Client: What is the starting design, and how does it sit on its target?

The target is a SWIM zinc finger family protein from Bacillales: MTNTDMLINSLDRAMMESLKVFRQGSVGSEQNFVVVNHENQDAYEVVVDNGIIQKCTCPHSTHRKAVCKHMLKVSMKMKMDIEQLKRVEF

The starting design is an 87-residue minibinder: GKKKGFFDAIMEAMIAVVARYSKDGDAPEKLKKLLESEDFDVDEFSDQFRKFKKSLSKKDAKEMMKDVKKGFRKVLKKFGFDVDDDD

The predicted pose of the binder on its target:
Amino acid sequence: MTNTDMLINSLDRAMMESLKVFRQGSVGSEQNFVVVNHENQDAYEVVVDNGIIQKCTCPHSTHRKAVCKHMLKVSMKMKMDIEQLKRVEF
Amino acid sequence: GKKKGFFDAIMEAMIAVVARYSKDGDAPEKLKKLLESEDFDVDEFSDQFRKFKKSLSKKDAKEMMKDVKKGFRKVLKKFGFDVDDDD
């Protein structure tokens, strides 16, 4: 599966799954979010620093080193530019 | 207008597809109002999109999601992602 195909699938999941984004707080320039999936009760942390997503703790992000649905949902909530999403390093 | 961002383009592509499947235009108009709201809430946008999808037959919902993914590909290509030709 290509990176673009993974991104399309993650966009689909971000919109179709029952994901809720909760802002946990900030430390300096770093903002922390928890994304809860009410379909399976999973909860994962997304870290944003200066408007750039740093990481998500979910298996998709950590194992496939790719943008996951949780990152995308936070990106949509924050109305990030696509350049900020392209800067994610794995 | 102003240059539209990537995620605005993604959600507009979803609205355009919803408009093709909506008989009365209520769902695409509601989604459009949510997207244009000063207090935009992506969770509510997603919930309303999912509600509309559930109102369709299984066949129509499957076809709509196929069209949504095509729309996503076009937006990704427009914003410089390498969109592979699977066919």

Consultant: Its first, third and fourth helices form most of the interface. Binder Phe7 nestles among target Leu72, Met76, Met80 and Leu85, while binder Val42 meets target Lys73, Met76 and Lys77. The fourth helix lies along target Leu7, Ile8 and Leu11, with salt bridges to target Asp5 and Asp12. All structures and outcomes here are computed, not measured in a laboratory.

Client: What does Asp43→Asn + Leu76→Phe do to the design?

Consultant: It ranks better and becomes the reference. Binder Phe76 keeps leucine's contacts with target Leu7 and Ile8 and also reaches Thr4 and Leu11, plausibly filling that hydrophobic patch more fully. Binder Asn43 stays beside target Lys20 and adds a hydrogen bond to the Val21 backbone. Either mutation could be responsible.

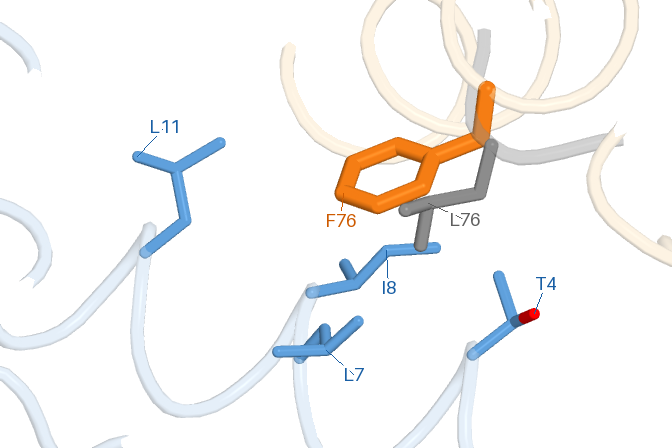
Leu76→Phe beside target Thr4, Leu7, Ile8 and Leu11, with the old side chain gray, the new one orange and target residues blue. Each close-up shows one of several predicted models, with close polar atoms joined by dashes; the discussion ignores those that don't recur across predictions.

Client: And Asp82→Pro, in the binder's tail?

Consultant: The ranking is about the same, so the reference stays. Both residues hydrogen-bond to target Thr4 through their backbone, which probably makes the side chain unimportant.

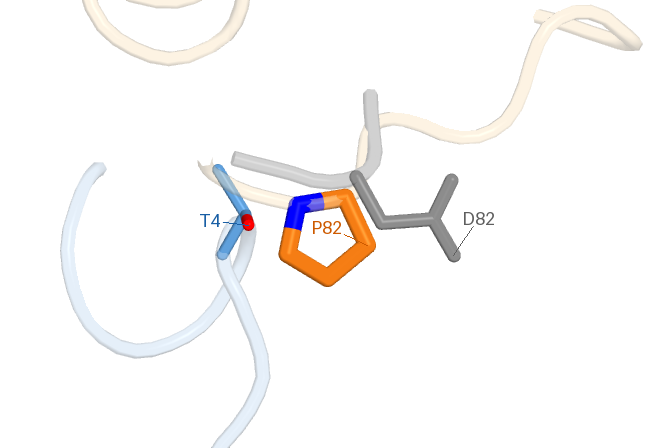
Asp82→Pro near target Thr4.

Client: How does Phe40→Tyr + Ser46→Ala fare?

Consultant: Worse, and both are dropped. In its loop, binder Tyr40 keeps target Lys79 but loses Lys77. Binder Ala46 lacks the hydroxyl that lets serine hydrogen-bond to target Lys73. Binder Phe7 also loses touch with target Lys79 and Leu85, and the cost cannot be assigned to one mutation.

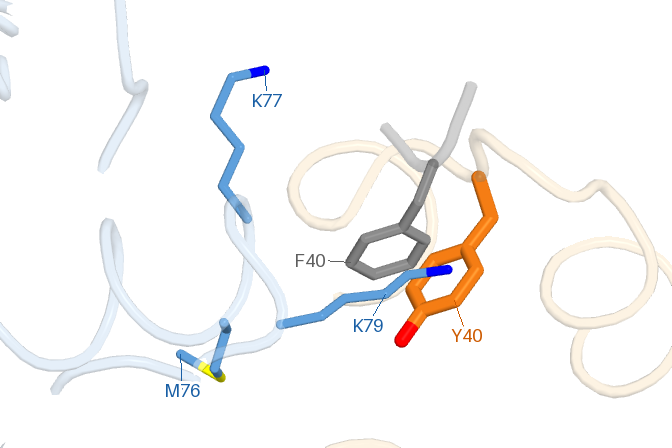
Phe40→Tyr with target Met76, Lys77 and Lys79.

Client: What about Phe7→Tyr in the first helix?

Consultant: It ranks about level and is not kept. The ring holds most of its contacts, gaining a hydrogen bond to target Ser75 while losing Leu85. The gain and loss may offset each other.

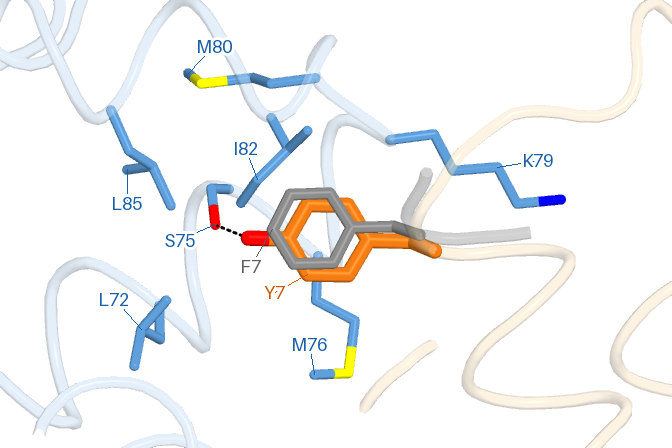
Phe7→Tyr among target Leu72, Ser75, Met76, Met80 and Leu85.

Client: Suppose the variant is Phe45→Tyr + Phe76→Tyr?

Consultant: That ranks worse, so both phenylalanines remain. Binder Tyr45 still meets target Met15, but Tyr76 gives up target Thr4 and Leu11. A hydroxyl may suit that greasy patch poorly, though the pair does not isolate the cause.

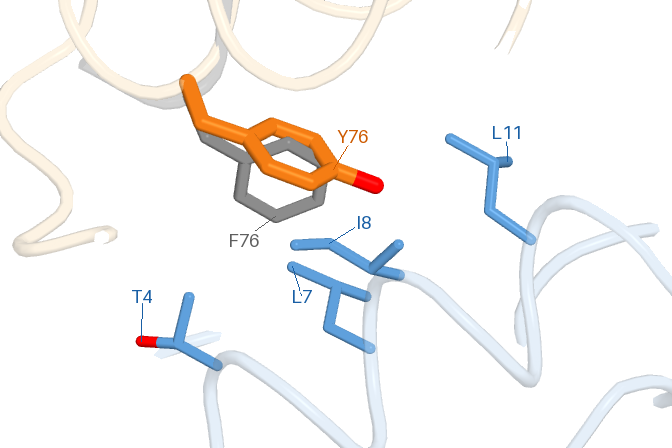
Phe76→Tyr beside target Thr4, Leu7, Ile8 and Leu11.

Client: And Phe72→Trp, in the fourth helix?

Consultant: This variant ranks better and is the new reference. Phenylalanine touches target Ile8 and Leu11, whereas tryptophan spans Leu11, Asp12 and Met15. The broader ring presumably covers more of the target helix, outweighing a lost hydrogen bond between binder Lys69 and target Asn9.

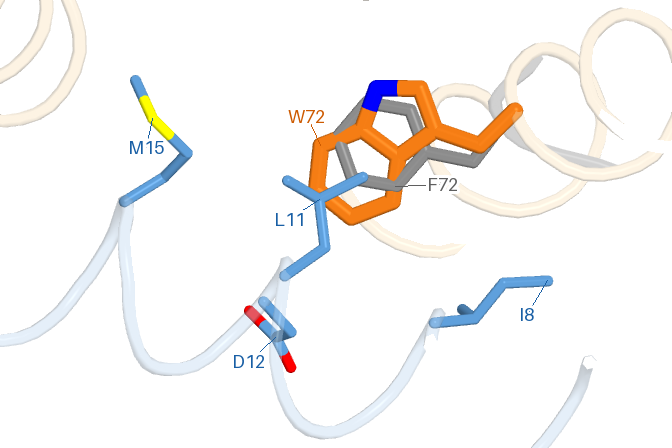
Phe72→Trp with target Ile8, Leu11, Asp12 and Met15.

Client: What happens with Asp8→Tyr?

Consultant: The ranking hardly moves, and Asp8 stays. Tyrosine still lies against target Lys79 but cannot form aspartate's salt bridge. New backbone hydrogen bonds, including one from binder Phe7 to target Met80, may compensate.

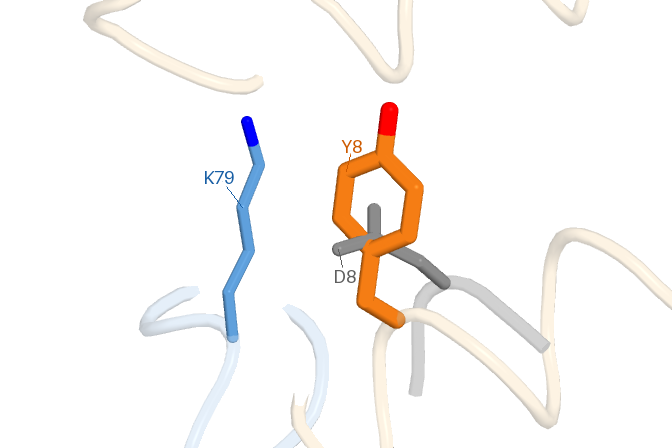
Asp8→Tyr next to target Lys79.

Client: How about Arg50→Pro + Trp72→Phe?

Consultant: It ranks worse and is set aside. Binder Arg50 hydrogen-bonds to the backbone of target Met15 and Glu17 and leans on Met16. Proline loses all of that and may distort the third helix. Binder Phe72 touches the same target residues as tryptophan here, but it undoes an earlier gain, so both mutations could contribute.

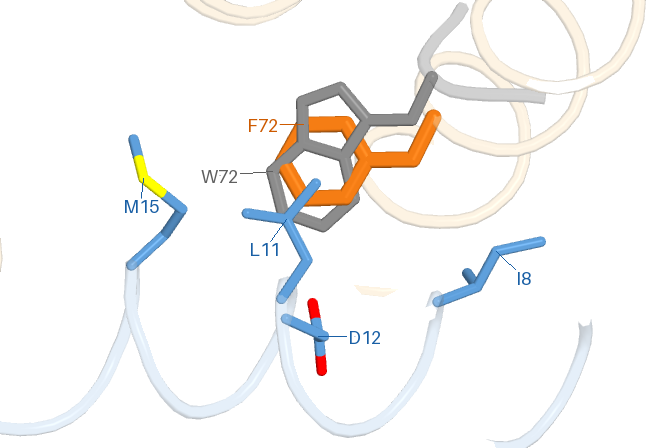
Trp72→Phe with target Ile8, Leu11, Asp12 and Met15.

Client: What comes of Leu35→Asp + Val42→Glu?

Consultant: A worse ranking, leaving the reference as it is. Binder Asp35 loses leucine's backbone hydrogen bond to target Lys79. Binder Glu42 stays near target Lys73 and Lys77 but forms no salt bridge and lets go of Met76. Nearby lysines do not guarantee that an acid helps, perhaps because their hydrocarbon stems are what the binder uses here.

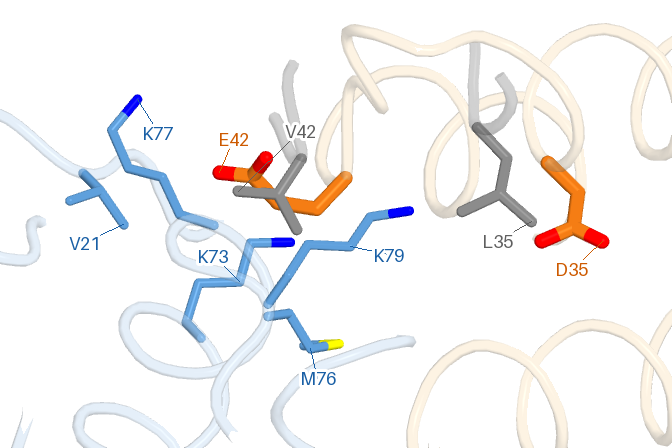
Val42→Glu + Leu35→Asp near target Lys73, Met76, Lys77 and Lys79.

Client: And Phe40→His by itself?

Consultant: It ranks worse, so Phe40 is retained. Histidine gains a hydrogen bond to target Lys79 but loses phenylalanine's contacts with Met76 and Lys77. A nonpolar ring seems to serve this site better than a smaller, polar one.

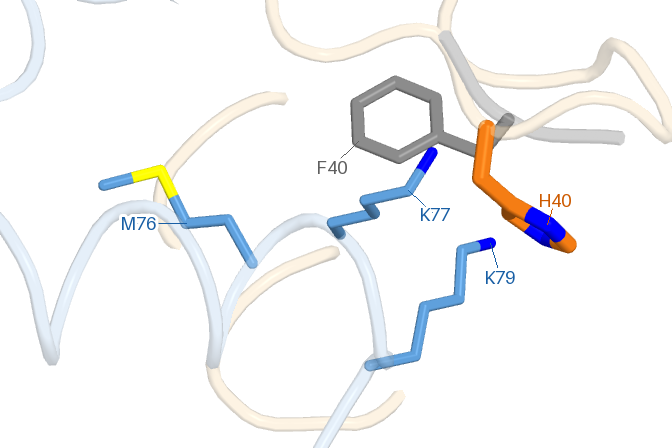
Phe40→His with target Met76, Lys77 and Lys79.

Client: What does the charge reversal Asp84→Lys do?

Consultant: It leaves the ranking much the same and is not adopted. Lysine removes a like-charge pairing with target Asp5 and touches Thr2 instead. This end of the binder may be too mobile for that to matter.

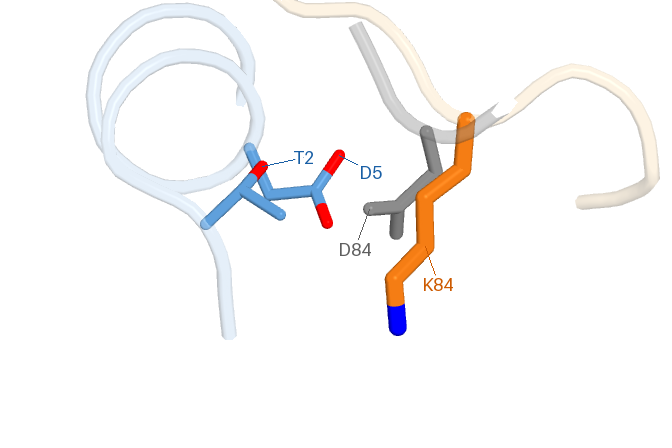
Asp84→Lys near target Thr2 and Asp5.

Client: How does Phe7→His + Gly80→Asp compare?

Consultant: It ranks far worse, and neither is carried forward. Binder His7 hydrogen-bonds to target Ser75 and the Met80 backbone but loses Leu72, Lys79 and Ile82. Binder Asp80 adds a backbone hydrogen bond to target Lys86. Poorer filling of the hydrophobic pocket is a likely cause, although replacing a flexible loop glycine could also cost something.

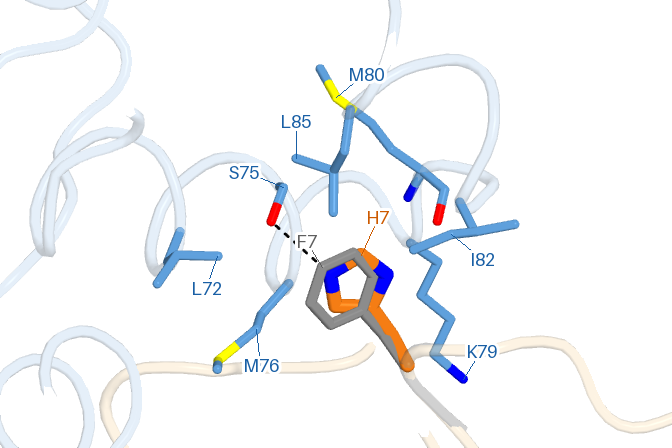
Phe7→His among target Leu72, Ser75, Met76, Met80, Ile82 and Leu85.

Client: What about Asp8→Glu + Asp82→Glu?

Consultant: There is no real change in rank, and the reference stands. Binder Glu8 only grazes target Lys79, losing the salt bridge, while binder Asp39 gains one to target Lys77. Binder Glu82 keeps the backbone bond to target Thr4. Both positions appear tolerant.

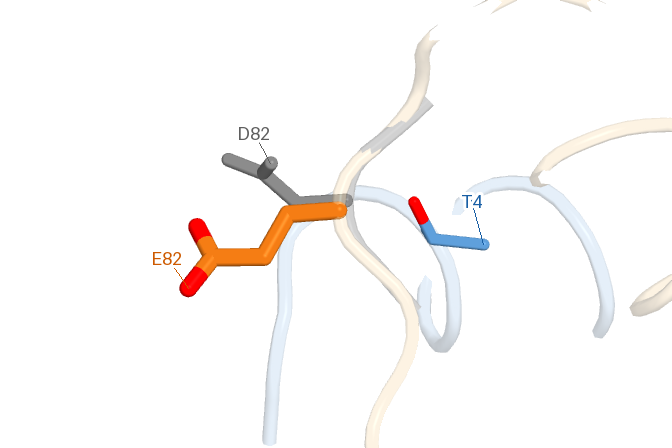
Asp82→Glu near target Thr4.

Client: And Asp8→Glu + Val42→Lys?

Consultant: This pair ranks far worse and is discarded. Binder Glu8 has no steady target contact. Binder Lys42 reaches target Met76 and hydrogen-bonds to its backbone, but loses valine's contacts with Lys73 and Lys77. Since Glu8 is tolerated in the previous variant, suspicion falls on Lys42, whose positive charge is probably unwelcome among those lysines.

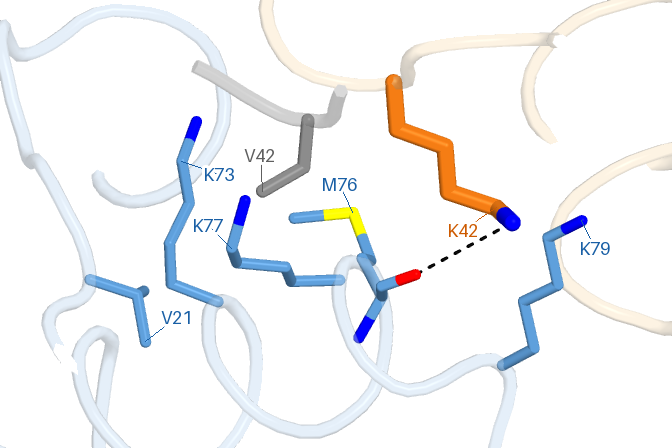
Val42→Lys with target Lys73, Met76, Lys77 and Lys79.

Client: Where does Phe79→Tyr land?

Consultant: About even with the reference, which keeps Phe79. At the end of the fourth helix, phenylalanine rests against target Ile82, while tyrosine only brushes Ile82 and Lys86. The contacts do not explain why that lighter touch costs so little.

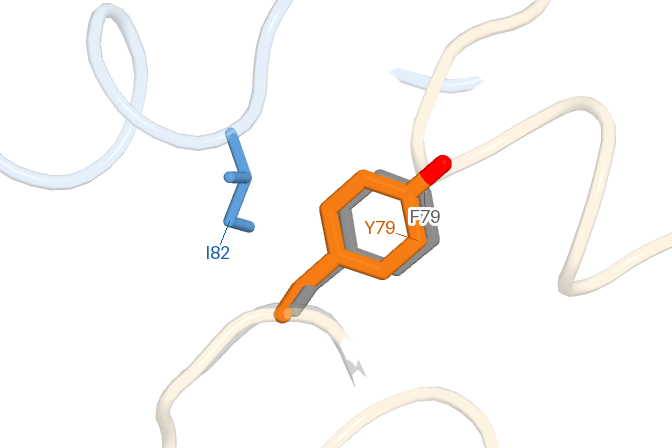
Phe79→Tyr beside target Ile82.

Client: What is the result of Phe6→Asp + Phe45→Trp?

Consultant: The variant ranks better and takes over as the reference. Binder Asp6 gives up phenylalanine's contact with target Ile82 and only skims that region. Next to it, binder Gly5 and Phe7 gain backbone-to-backbone hydrogen bonds with target Ile82 and Met80, respectively. Binder Trp45 keeps target Met15, now joined by binder Phe49. Closer backbone pairing or fuller cover of that methionine could explain the gain, but neither mutation is tested alone.

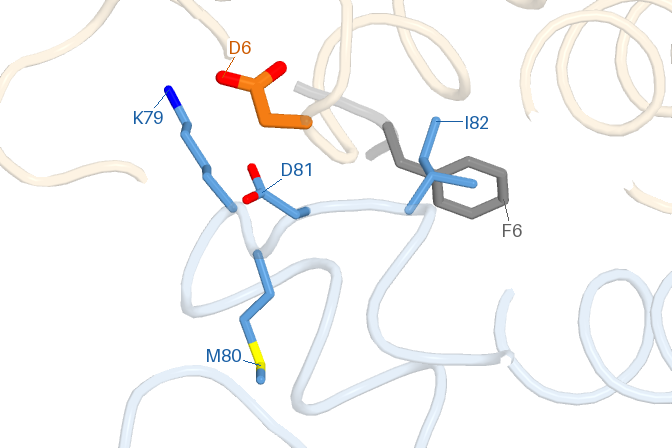
Phe6→Asp near target Lys79, Met80, Asp81 and Ile82, with the old binder laid onto the new pose.

Client: And Gly5→Glu next door?

Consultant: It ranks much the same, so Gly5 remains. The backbone bond to target Ile82 survives, and the new side chain finds no partner.

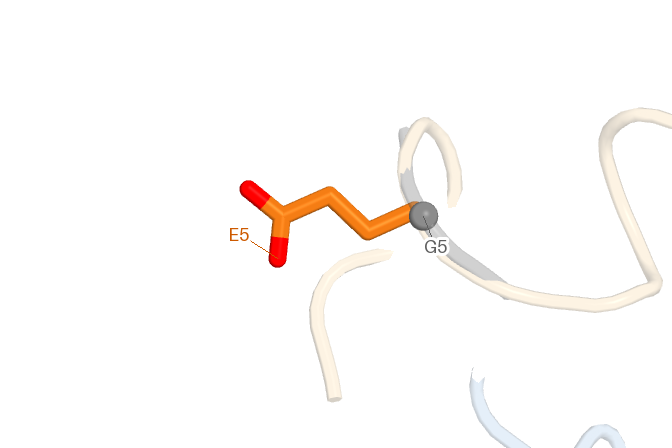
Gly5→Glu, with no target residue close enough to be drawn.

Client: How does Phe79→Leu turn out?

Consultant: It ranks far worse and is not kept. In this reference, binder Phe79 meets target Ile82 and Glu83 and has a backbone hydrogen bond to Lys86. Leucine retains only Ile82. The backbone pairing of binder Gly5 and Phe7 also disappears. Given that tyrosine is tolerated in an earlier reference, an aromatic ring here may brace this whole corner.

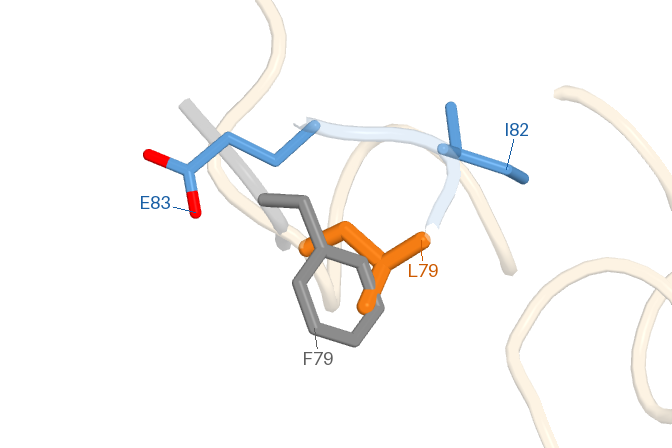
Phe79→Leu beside target Ile82 and Glu83.

Client: Which design is best overall?

Consultant: The one carrying Phe6→Asp + Asp43→Asn + Phe45→Trp + Phe72→Trp + Leu76→Phe. It ranks far better than the start, and its interface is predicted with confidence.

Its sequence is: GKKKGDFDAIMEAMIAVVARYSKDGDAPEKLKKLLESEDFDVNEWSDQFRKFKKSLSKKDAKEMMKDVKKGWRKVFKKFGFDVDDDD

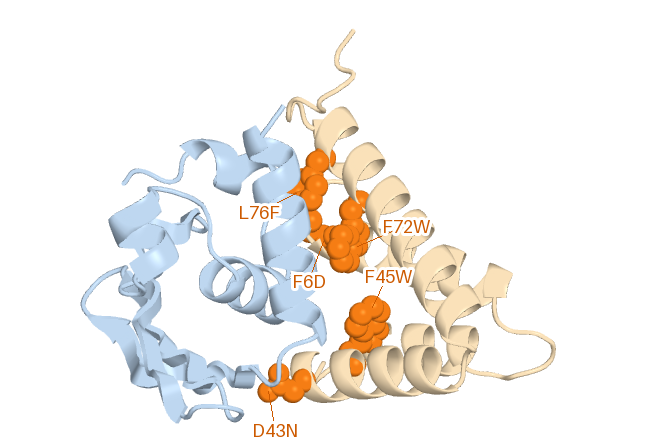
The whole final complex, with the target pale blue, the binder pale orange and side chains that differ from the start as orange spheres.

Client: So what does this target want from a binder?

Consultant: The predictions favor large aromatic side chains along target Leu7, Ile8, Leu11 and Met15. Binder Trp72 has the clearest support, with Phe76 and Trp45 each arriving in a beneficial pair. They also favor Phe or Tyr at binder position 7, in the pocket around target Met76, and a ring at binder position 79 beside target Ile82. Near target Lys73, Lys77 and Lys79, nonpolar binder Phe40 and Val42 fare best.

Around that core, the best design has backbone pairing with target Met80 and Ile82, hydrogen bonds from binder Ser46 and Arg50, and salt bridges from binder Lys69 and Arg73, though these are not tested individually. Binder positions 5, 8, 82 and 84 tolerate the substitutions tried.

The predictions argue against histidine at binder position 40 and leucine at 79. On evidence from paired mutations, they also discourage histidine at 7, tyrosine at 76, proline at 50 and a charge at 42, especially a positive one. Trading hydrophobic contact for an extra hydrogen bond tends not to pay on this surface.